# Reshaping a helical minibinder against a Streptomycetaceae ATP-binding protein

Our target is an ATP-binding protein from the Streptomycetaceae, possibly one domain of a longer chain. The site spans a helical face, a neighboring strand and nearby loops, with hydrophobic side chains bordered by polar and charged ones.

The target sequence is: MSDPRCRCTCPGATVWVTGRPLADRLAAAYALAERLFAQARRVAVLDRYDDLCADAARLGVVAEVLARNGVVVIVPCAAEGLDAVRSRHEASGTRYVEVSVTGRKSPEESASAALGRLVTHD

Our 74-residue binder starts as: PSSLQRQLEAIAEELRAYDSPLARLALQIVRIAFEILARTGDRRSVREIIDVLQWMLRAVRRRRRRRRRRRRRR

Predicted complex (target, then binder):
């Protein structure tokens, strides 16, 4: 899988980064974003803000729409309310990955786990 | 120009007046919505994005009002 990046139609994905503490979620999200950017992927980080994280369903709508249009969307947010997010991505066939930072050695380890799940294509 | 394009431009114009990370995130989403509309014509997806952008814009407005209240109380 090595299509030209400027003409690439690689599928997007939503990566929901959960776990504690918040600082580790953010560090993992930006570590992942940096690596995806280096691969010339379109990336959006829906960074935590009190208003955004309070409504996972709305974040899930935007994430799913962007993802099915070729963007890798990274959402560093708590895990509350994810059933609606999961269901929406499943219904549209849009790739969706959850990665918890809890208990991991470093944000880089979390980013590598997420990247591994995203890079596995047929 | 479609009504969706006009709605996106109106949202973008207001967001440019704010200097906040939330406004910058919303502007990034606006730019992607413009690209989706231009490239695919997927109006349903763009309507869904606009609904969320309106919600984000209300949050941006709310944070501005809180800062003004705190300054006036001091």
């Amino acid at each position: 899988m090595s299509d030209p990046r400027c003409r690439c139609t690689c599928p997007g994905a939503t990566v929901w980064v959960t776990g504690r503490p918040l600082a580790d979620r953010l560090a993992a999200a930006y570590a992942l974003a940096e690596r995806l950017f280096a691969q010339a992927r379109r990336v959006a980080v829906l960074d935590r803000y009190d208003d955004l994280c309070a409504d996972a369903a709305r974040l899930g709508v935007v994430a799913e729409v962007l993802a099915r249009n070729g963007v890798v969307v990274i959402v560093p947010c708590a895990a509350e309310g994810l059933d609606a997010v999961r269901s929406r991505h499943e219904a549209s066939g849009t790739r969706y990955v959850e990665v918890s930072v809890t208990g991991r050695k470093s944000p880089e380890e979390s980013a590598s786990a997420a990247l591994g799940r995203l890079v596995t294509h047929d | 120009p479609s009504s969706l394009q006009r709605q996106l431009e109106a949202i973008a114009e207001e967001l440019r007046a704010y200097d906040s990370p939330l406004a910058r995130l919303a502007l990034q989403i606006v730019r992607i919505a413009f690209e989706i509309l231009a490239r695919t014509g997927d109006r349903r997806s763009v309507r869904e994005i606009i609904d969320v952008l309106q919600w984000m814009l209300r949050a941006v407005r709310r944070r501005r009002r809180r800062r003004r209240r705190r300054r006036r109380r001091r």

Every structure and binding effect we discuss is computed, and none is measured.

The binder's second and third helices cover the target's Leu46, Val62, Val65 and Leu66, with Arg42, Arg58, Arg68 and Arg88 around the edge. A script chooses swaps in the binder, and we compare each mutant with the parent sequence, the best design so far.

## Gln28His/Ile36Lys

Gln28 hydrogen-bonds to the backbone of target Val43, and Ile36 rests against target Asn69. Predicted binding is greatly reduced.

Lys36 still reaches Asn69, but His28 only grazes Val43, and binder Ser45 loses its hydrogen bond to target Arg68. The lost bonds may matter, as may a new positive charge on an arginine-bordered site.

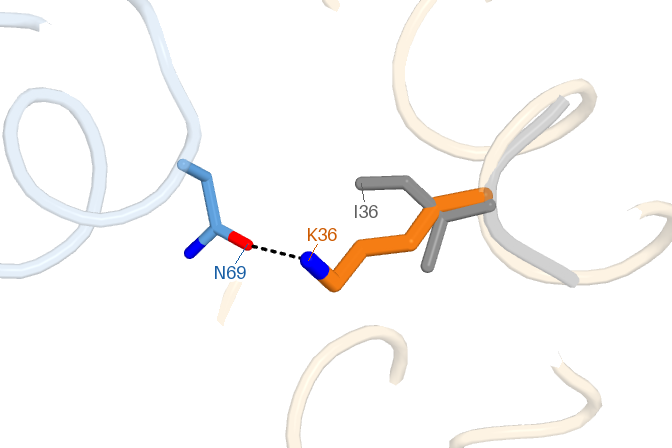
Ile36Lys beside target Asn69, with the old side chain gray, the new one orange and the target's residues blue. Dashes in these pictures mark polar contacts in a single prediction; some don't hold up in repeat predictions, and the text doesn't count them.

## Ile32Lys/Glu48Met/Ile49Thr

Ile32 touches target Leu66 and Ile49 touches target Val65, while Glu48 lies on target Val61 and pairs with Arg88. This mutant scores far below the parent sequence.

No reliable bound arrangement emerges. Making two hydrophobic contacts polar while removing a salt bridge is a plausible cause, though we cannot divide the blame.

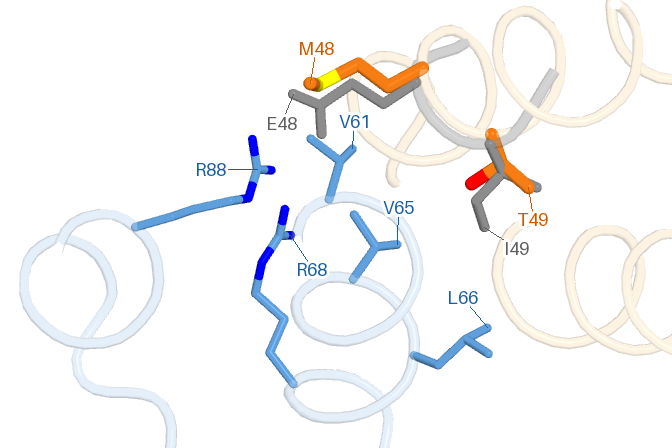
Glu48Met and Ile49Thr, overlaid on the earlier pose, with target Val61, Val65, Leu66, Arg68 and Arg88.

## Ser3Arg/Trp55Glu/Arg61Pro

Of these three, only Trp55 makes steady contact, spreading across target Asp51, Leu52, Asp55 and Arg58. The combination is expected to hurt.

Glu55 merely brushes Arg58, and binder Leu22, Gln28 and Glu48 lose contacts. The missing ring could contribute, but so could Pro61, since proline disrupts helical hydrogen bonding.

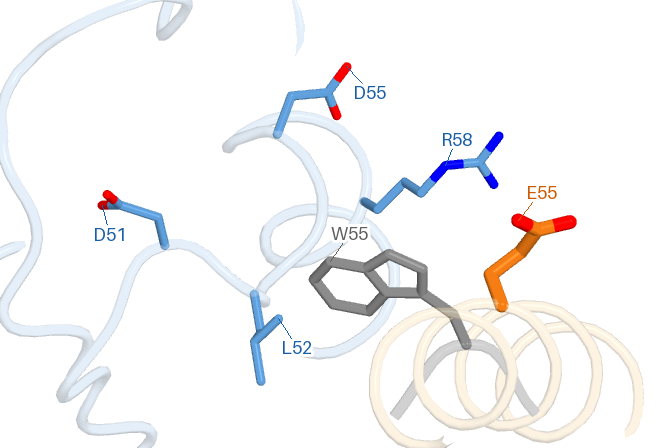
Trp55Glu with target Asp51, Leu52, Asp55 and Arg58.

## Leu25Phe/Glu35Ile

Leu25 nestles against target Leu46 and Tyr49, and Glu35 forms a salt bridge with target Arg42. The pair is computed to be unfavorable.

Phe25 keeps the same partners, whereas Ile35 finds none, and binder Gln28 loses its hydrogen bond. Either the missing charge pair or the bulkier ring could be responsible.

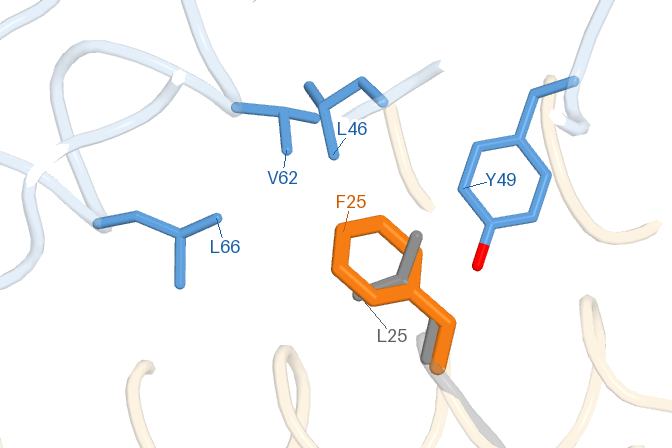
Leu25Phe among target Leu46, Tyr49, Val62 and Leu66.

## Leu22Ala/Ser45Asn/Met56Glu

Leu22 meets target Tyr49, and Met56 meets target Leu52. Ser45 sits against target Val65 and hydrogen-bonds to Arg68. These swaps are predicted to be very harmful.

The binder has no dependable placement. Perhaps Asn45 crowds a tight spot, or Glu56 brings charge where a nonpolar chain fits better.

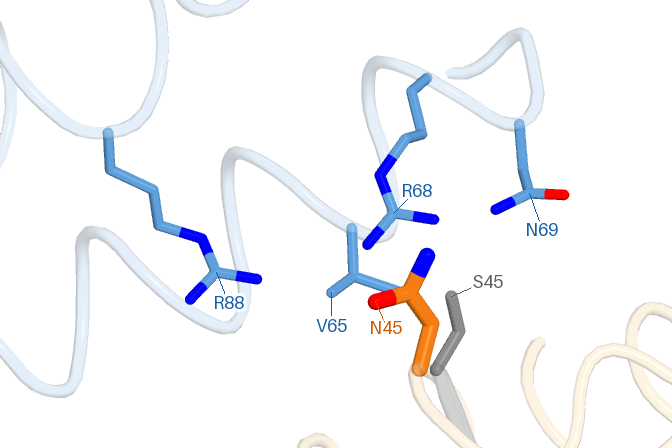
Ser45Asn, overlaid on the earlier pose, with target Val65, Arg68, Asn69 and Arg88.

## Pro21Asp/Ile29Glu/Ala59Leu/Arg63Gln

Ile29 presses on target Val62. Pro21 skims target Tyr49, Ala59 skims target Asp51, and Arg63 has no steady partner. Predicted binding is sharply reduced.

Leu59 gains contact with target Asp51 and Leu52, but binder Gln28, Asp42 and Ser45 lose polar bonds. Glu29 lies against target Val62 and Val65, making it a likely culprit, since valines cannot repay a carboxylate for shedding its water.

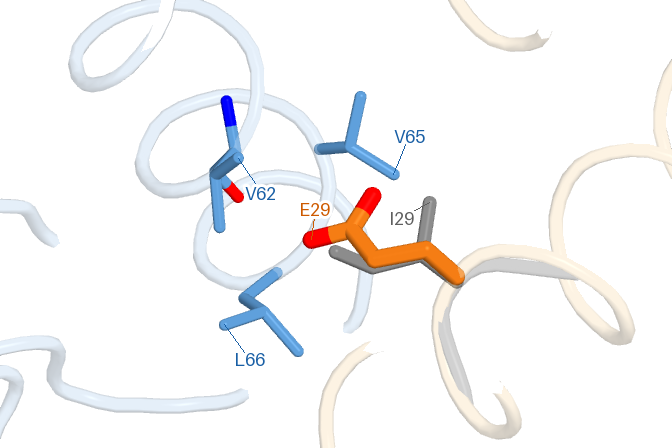
Ile29Glu with target Val62, Val65 and Leu66.

## Glu48Pro/Arg63His

We return to Glu48, which touches target Val61 and pairs with Arg88, while Arg63 is unengaged. The mutant scores below the parent sequence.

Pro48 retains Val61 but loses the salt bridge, and His63 finds no partner. The lost charge and a proline within the helix are both reasonable explanations.

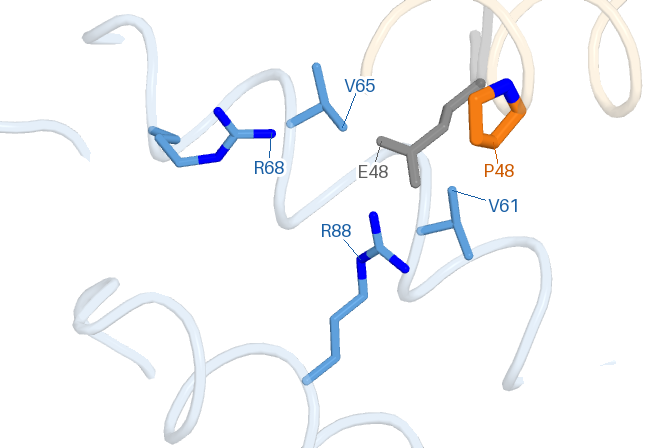
Glu48Pro with target Val61, Val65, Arg68 and Arg88.

## Ile36Gln/Arg39Met

Ile36 leans on target Asn69, and Arg39 has no lasting contact. Together, the swaps are expected to hurt badly.

Gln36 hydrogen-bonds to Asn69, yet binder Ile29 shifts from target Val62 to Leu66, and binder Gln28 and Asp42 lose their polar bonds. The new bond apparently fails to compensate for a disturbed fit.

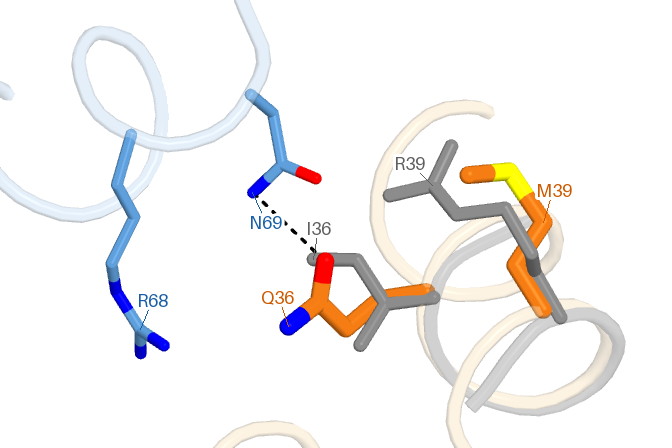
Ile36Gln and Arg39Met near target Arg68 and Asn69.

## Arg39Gln/Met56Leu

Met56 contacts target Leu52, whereas Arg39 holds nothing steadily. This pair is predicted to be harmful.

Neither new residue engages the target. Branched leucine may lack the reach of flexible methionine, although Gln39 could also contribute.

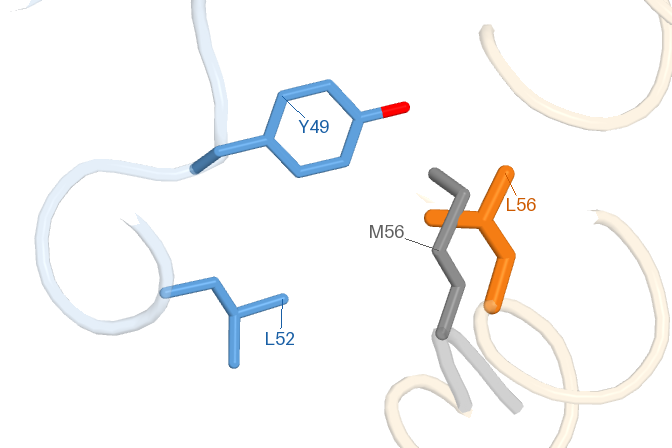
Met56Leu near target Tyr49 and Leu52.

## Ile29Arg/Arg63Gly

Ile29 covers target Val62, and Arg63 lacks a stable partner. The result is computed to be strongly unfavorable.

No trustworthy complex forms in the prediction. Gly63 may loosen its helix, but both charge signs at binder position 29 now accompany large losses, suggesting that this spot needs a hydrophobic side chain.

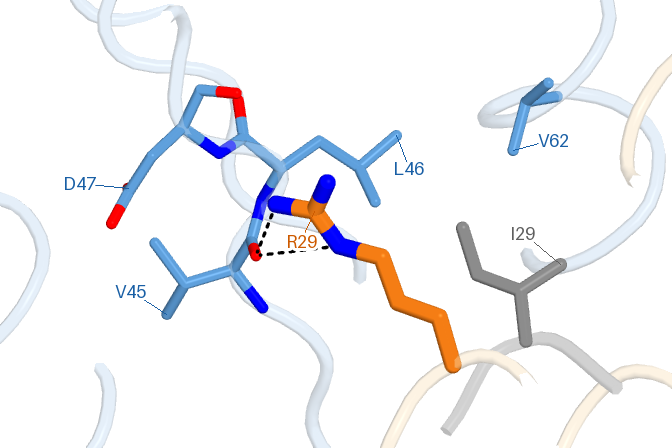
Ile29Arg with target Val45, Leu46, Asp47 and Val62.

## Leu22Asp/Ile49Leu

Leu22 rests on target Tyr49, and binder Ile49 on target Val65. Predicted binding is improved, and both swaps enter the parent sequence.

Leu49 spans target Val62, Val65 and Leu66. Asp22 only grazes target Arg48 and Tyr49, while binder Leu25 gains contact with Arg48 and binder Glu48 leaves target Val61. Leucine branches farther from the backbone than isoleucine and probably covers the hydrophobic patch better, though Asp22 may share the credit.

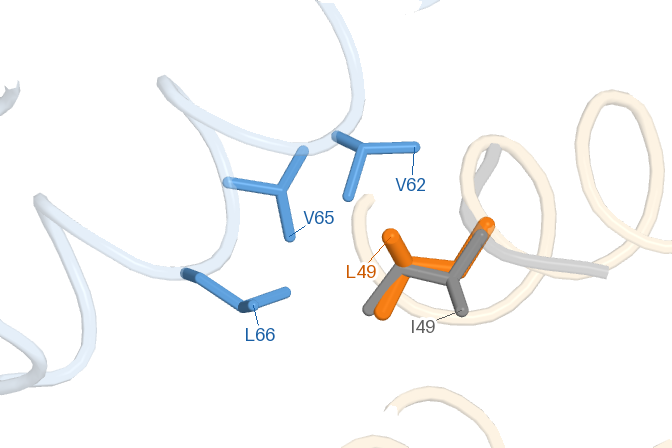
Ile49Leu with target Val62, Val65 and Leu66.

## Glu35Asp/Ile36Ser/Met56Ile

In the new parent sequence, Glu35 pairs with target Arg42, Ile36 touches target Asn69, and Met56 lies on target Tyr49. This mutant scores far below it.

The shorter Asp35 scarcely reaches Arg42, and Ile56 makes no steady contact. Ser36 hydrogen-bonds to Asn69, again a polar replacement accompanying a large loss. Reduced reach and nonpolar coverage probably both matter.

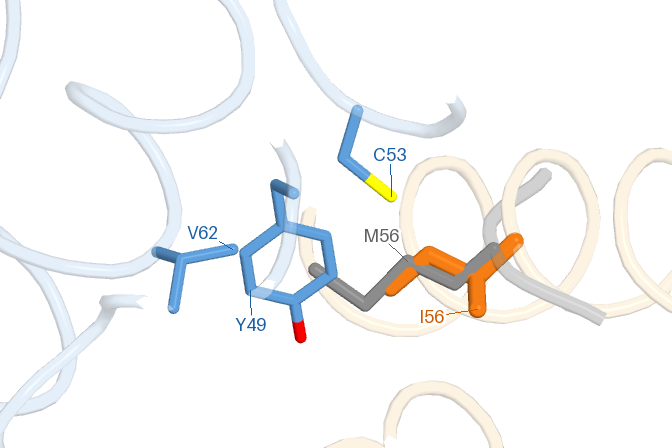
Met56Ile near target Tyr49, Cys53 and Val62.

## Leu25Asp/Val52Ile/Trp55Phe

Leu25 contacts target Leu46, Arg48 and Tyr49. Val52 touches target Val62, and Trp55 touches target Arg58. The trio is expected to hurt greatly.

Asp25 gains a salt bridge to Arg48 and a backbone hydrogen bond to Tyr49, and both Ile52 and Phe55 touch more of the target. However, Asp25 abandons Leu46. Losing that hydrophobic contact may outweigh the gains, or Ile52 may crowd the interface.

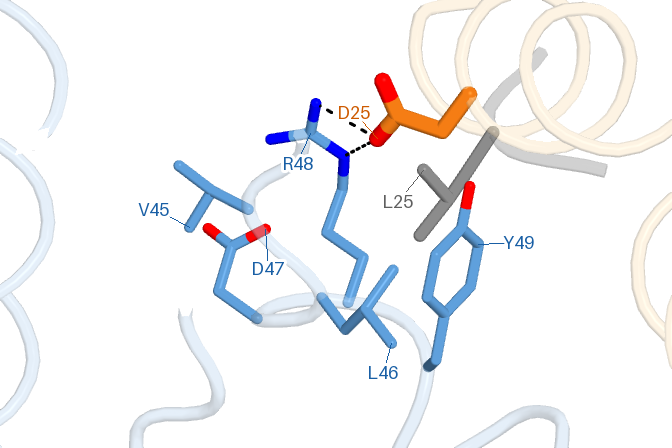
Leu25Asp with target Val45, Leu46, Asp47, Arg48 and Tyr49.

## Asp42Asn/Arg72Gly

Asp42, in a binder loop, pairs with target Arg68, while Arg72 has no steady contact. Predicted binding is essentially unchanged, so the parent sequence stays.

Asn42 lightly touches target Asn69, to which binder Ser45 now hydrogen-bonds. That bond may offset the lost salt bridge.

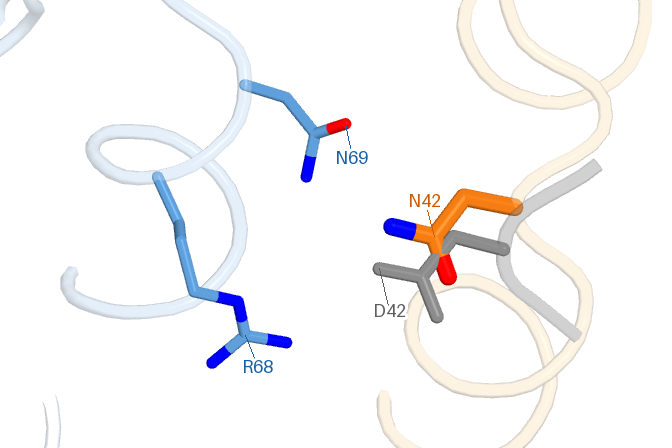
Asp42Asn beside target Arg68 and Asn69.

## Asp22Gln/Leu25Val/Ile32Gly

Asp22 brushes target Arg48 and Tyr49, Leu25 contacts both along with target Leu46, and Ile32 touches target Leu66. The swaps are predicted to be harmless but bring no clear gain, and we leave them behind.

Gln22 settles against Arg48, Val25 keeps Leu46 and Tyr49, and binder Ile29 gains contact with Leu46. Gly32 hardly meets Leu66, so bulk there seems dispensable in this combination.

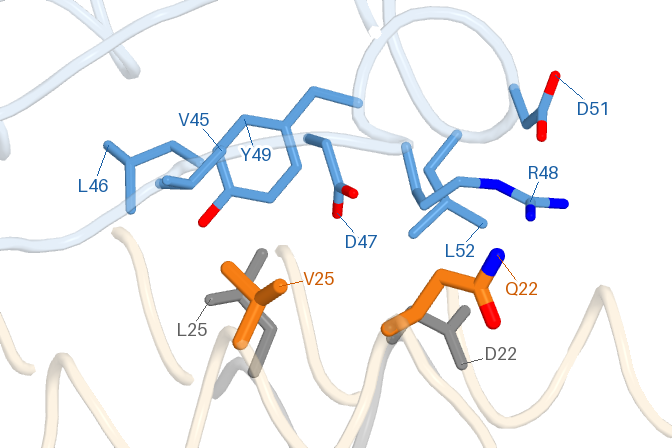
Leu25Val and Asp22Gln with the target stretch from Val45 to Tyr49, plus Asp51 and Leu52.

## Asp42Asn/Ile50Arg/Trp55Glu/Arg73Ile

Asp42 pairs with target Arg68, and Trp55 lies against target Arg58. Ile50 and Arg73 have no steady partners. This set is computed to be favorable, and all four swaps carry forward.

Glu55 forms a salt bridge with Arg58, and binder Asn42 and Ser45 hydrogen-bond to target Asn69. The charge pair is an appealing explanation, since Asn42 appeared earlier without a gain. But Glu55 also appeared in a lower-scoring mutant, where it made no bridge, so its context probably matters.

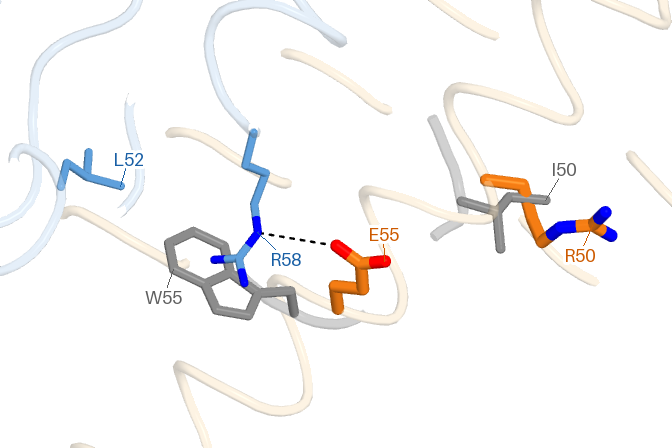
Trp55Glu and Ile50Arg with target Leu52 and Arg58.

## Arg43Glu/Arg44Glu/Ala59Asp

None of these third-helix residues steadily touches the target. The mutant scores above the parent sequence, and we keep all three swaps.

Asp59 pairs with target Arg58, although binder Arg63 now approaches the like-charged target Arg48. Glu43 and Glu44 make no steady contact. They may still help, because acids suit the start of a helix and make the binder less positive opposite an arginine-rich site.

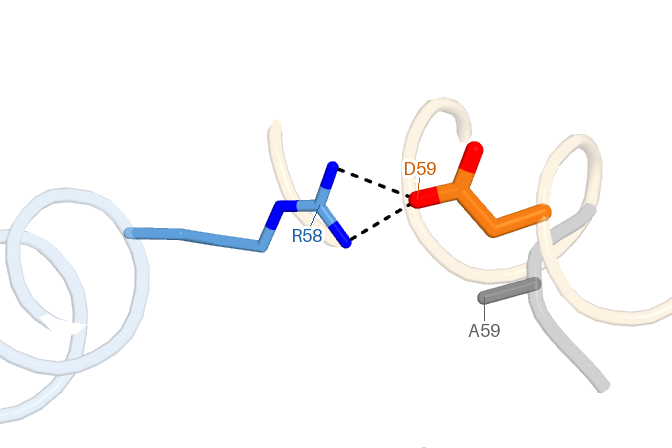
Ala59Asp with target Arg58.

## What this target asks of a binder

That last mutant is the best design overall, with a confidently modelled interface and predicted binding far above the start.

Its sequence is: PSSLQRQLEAIAEELRAYDSPDARLALQIVRIAFEILARTGNEESVRELRDVLQEMLRDVRRRRRRRRRRRRIR

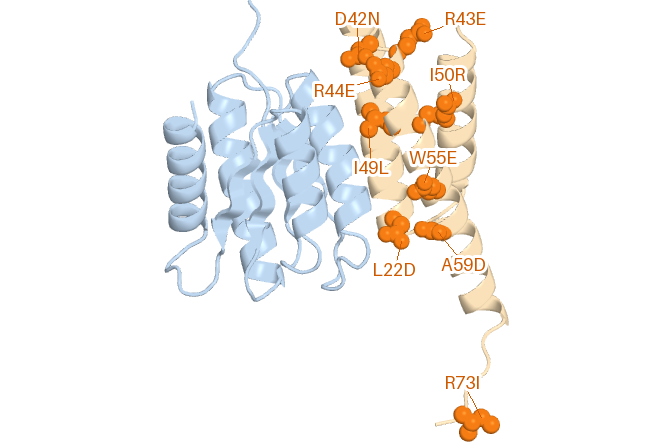
The whole final complex, with the target pale blue, the binder pale orange and side chains that differ from the start as orange spheres.

Because the swaps come in groups, our lessons are inferences. The predictions favor a hydrophobic center: binder Leu25 on target Leu46, Ile29 and Val52 on target Val62, and Leu49 across target Val62, Val65 and Leu66. Valine appears tolerable at binder position 25, and position 32 can apparently shrink. The predictions also favor keeping Ile36 against target Asn69 and the flexible Met56, which now lies along target Arg58.

Around the rim, they favor acids facing arginines: binder Asp22 with target Arg48, Glu48 with target Arg68 and Arg88, and Asp59 with target Arg58. The earlier bridges from binder Glu35 and Glu55 no longer appear in the final model. Neutral polar groups complete the edge, with binder Asn42 and Ser45 bonding to target Asn69, and binder Gln28 to the backbone of target Val45.

The predictions disfavor charge at binder positions 25, 29 and 32, polar replacements for Ile36, and proline within the third helix. Above all, they favor adding polar bonds at the rim while preserving the hydrophobic contacts at the center.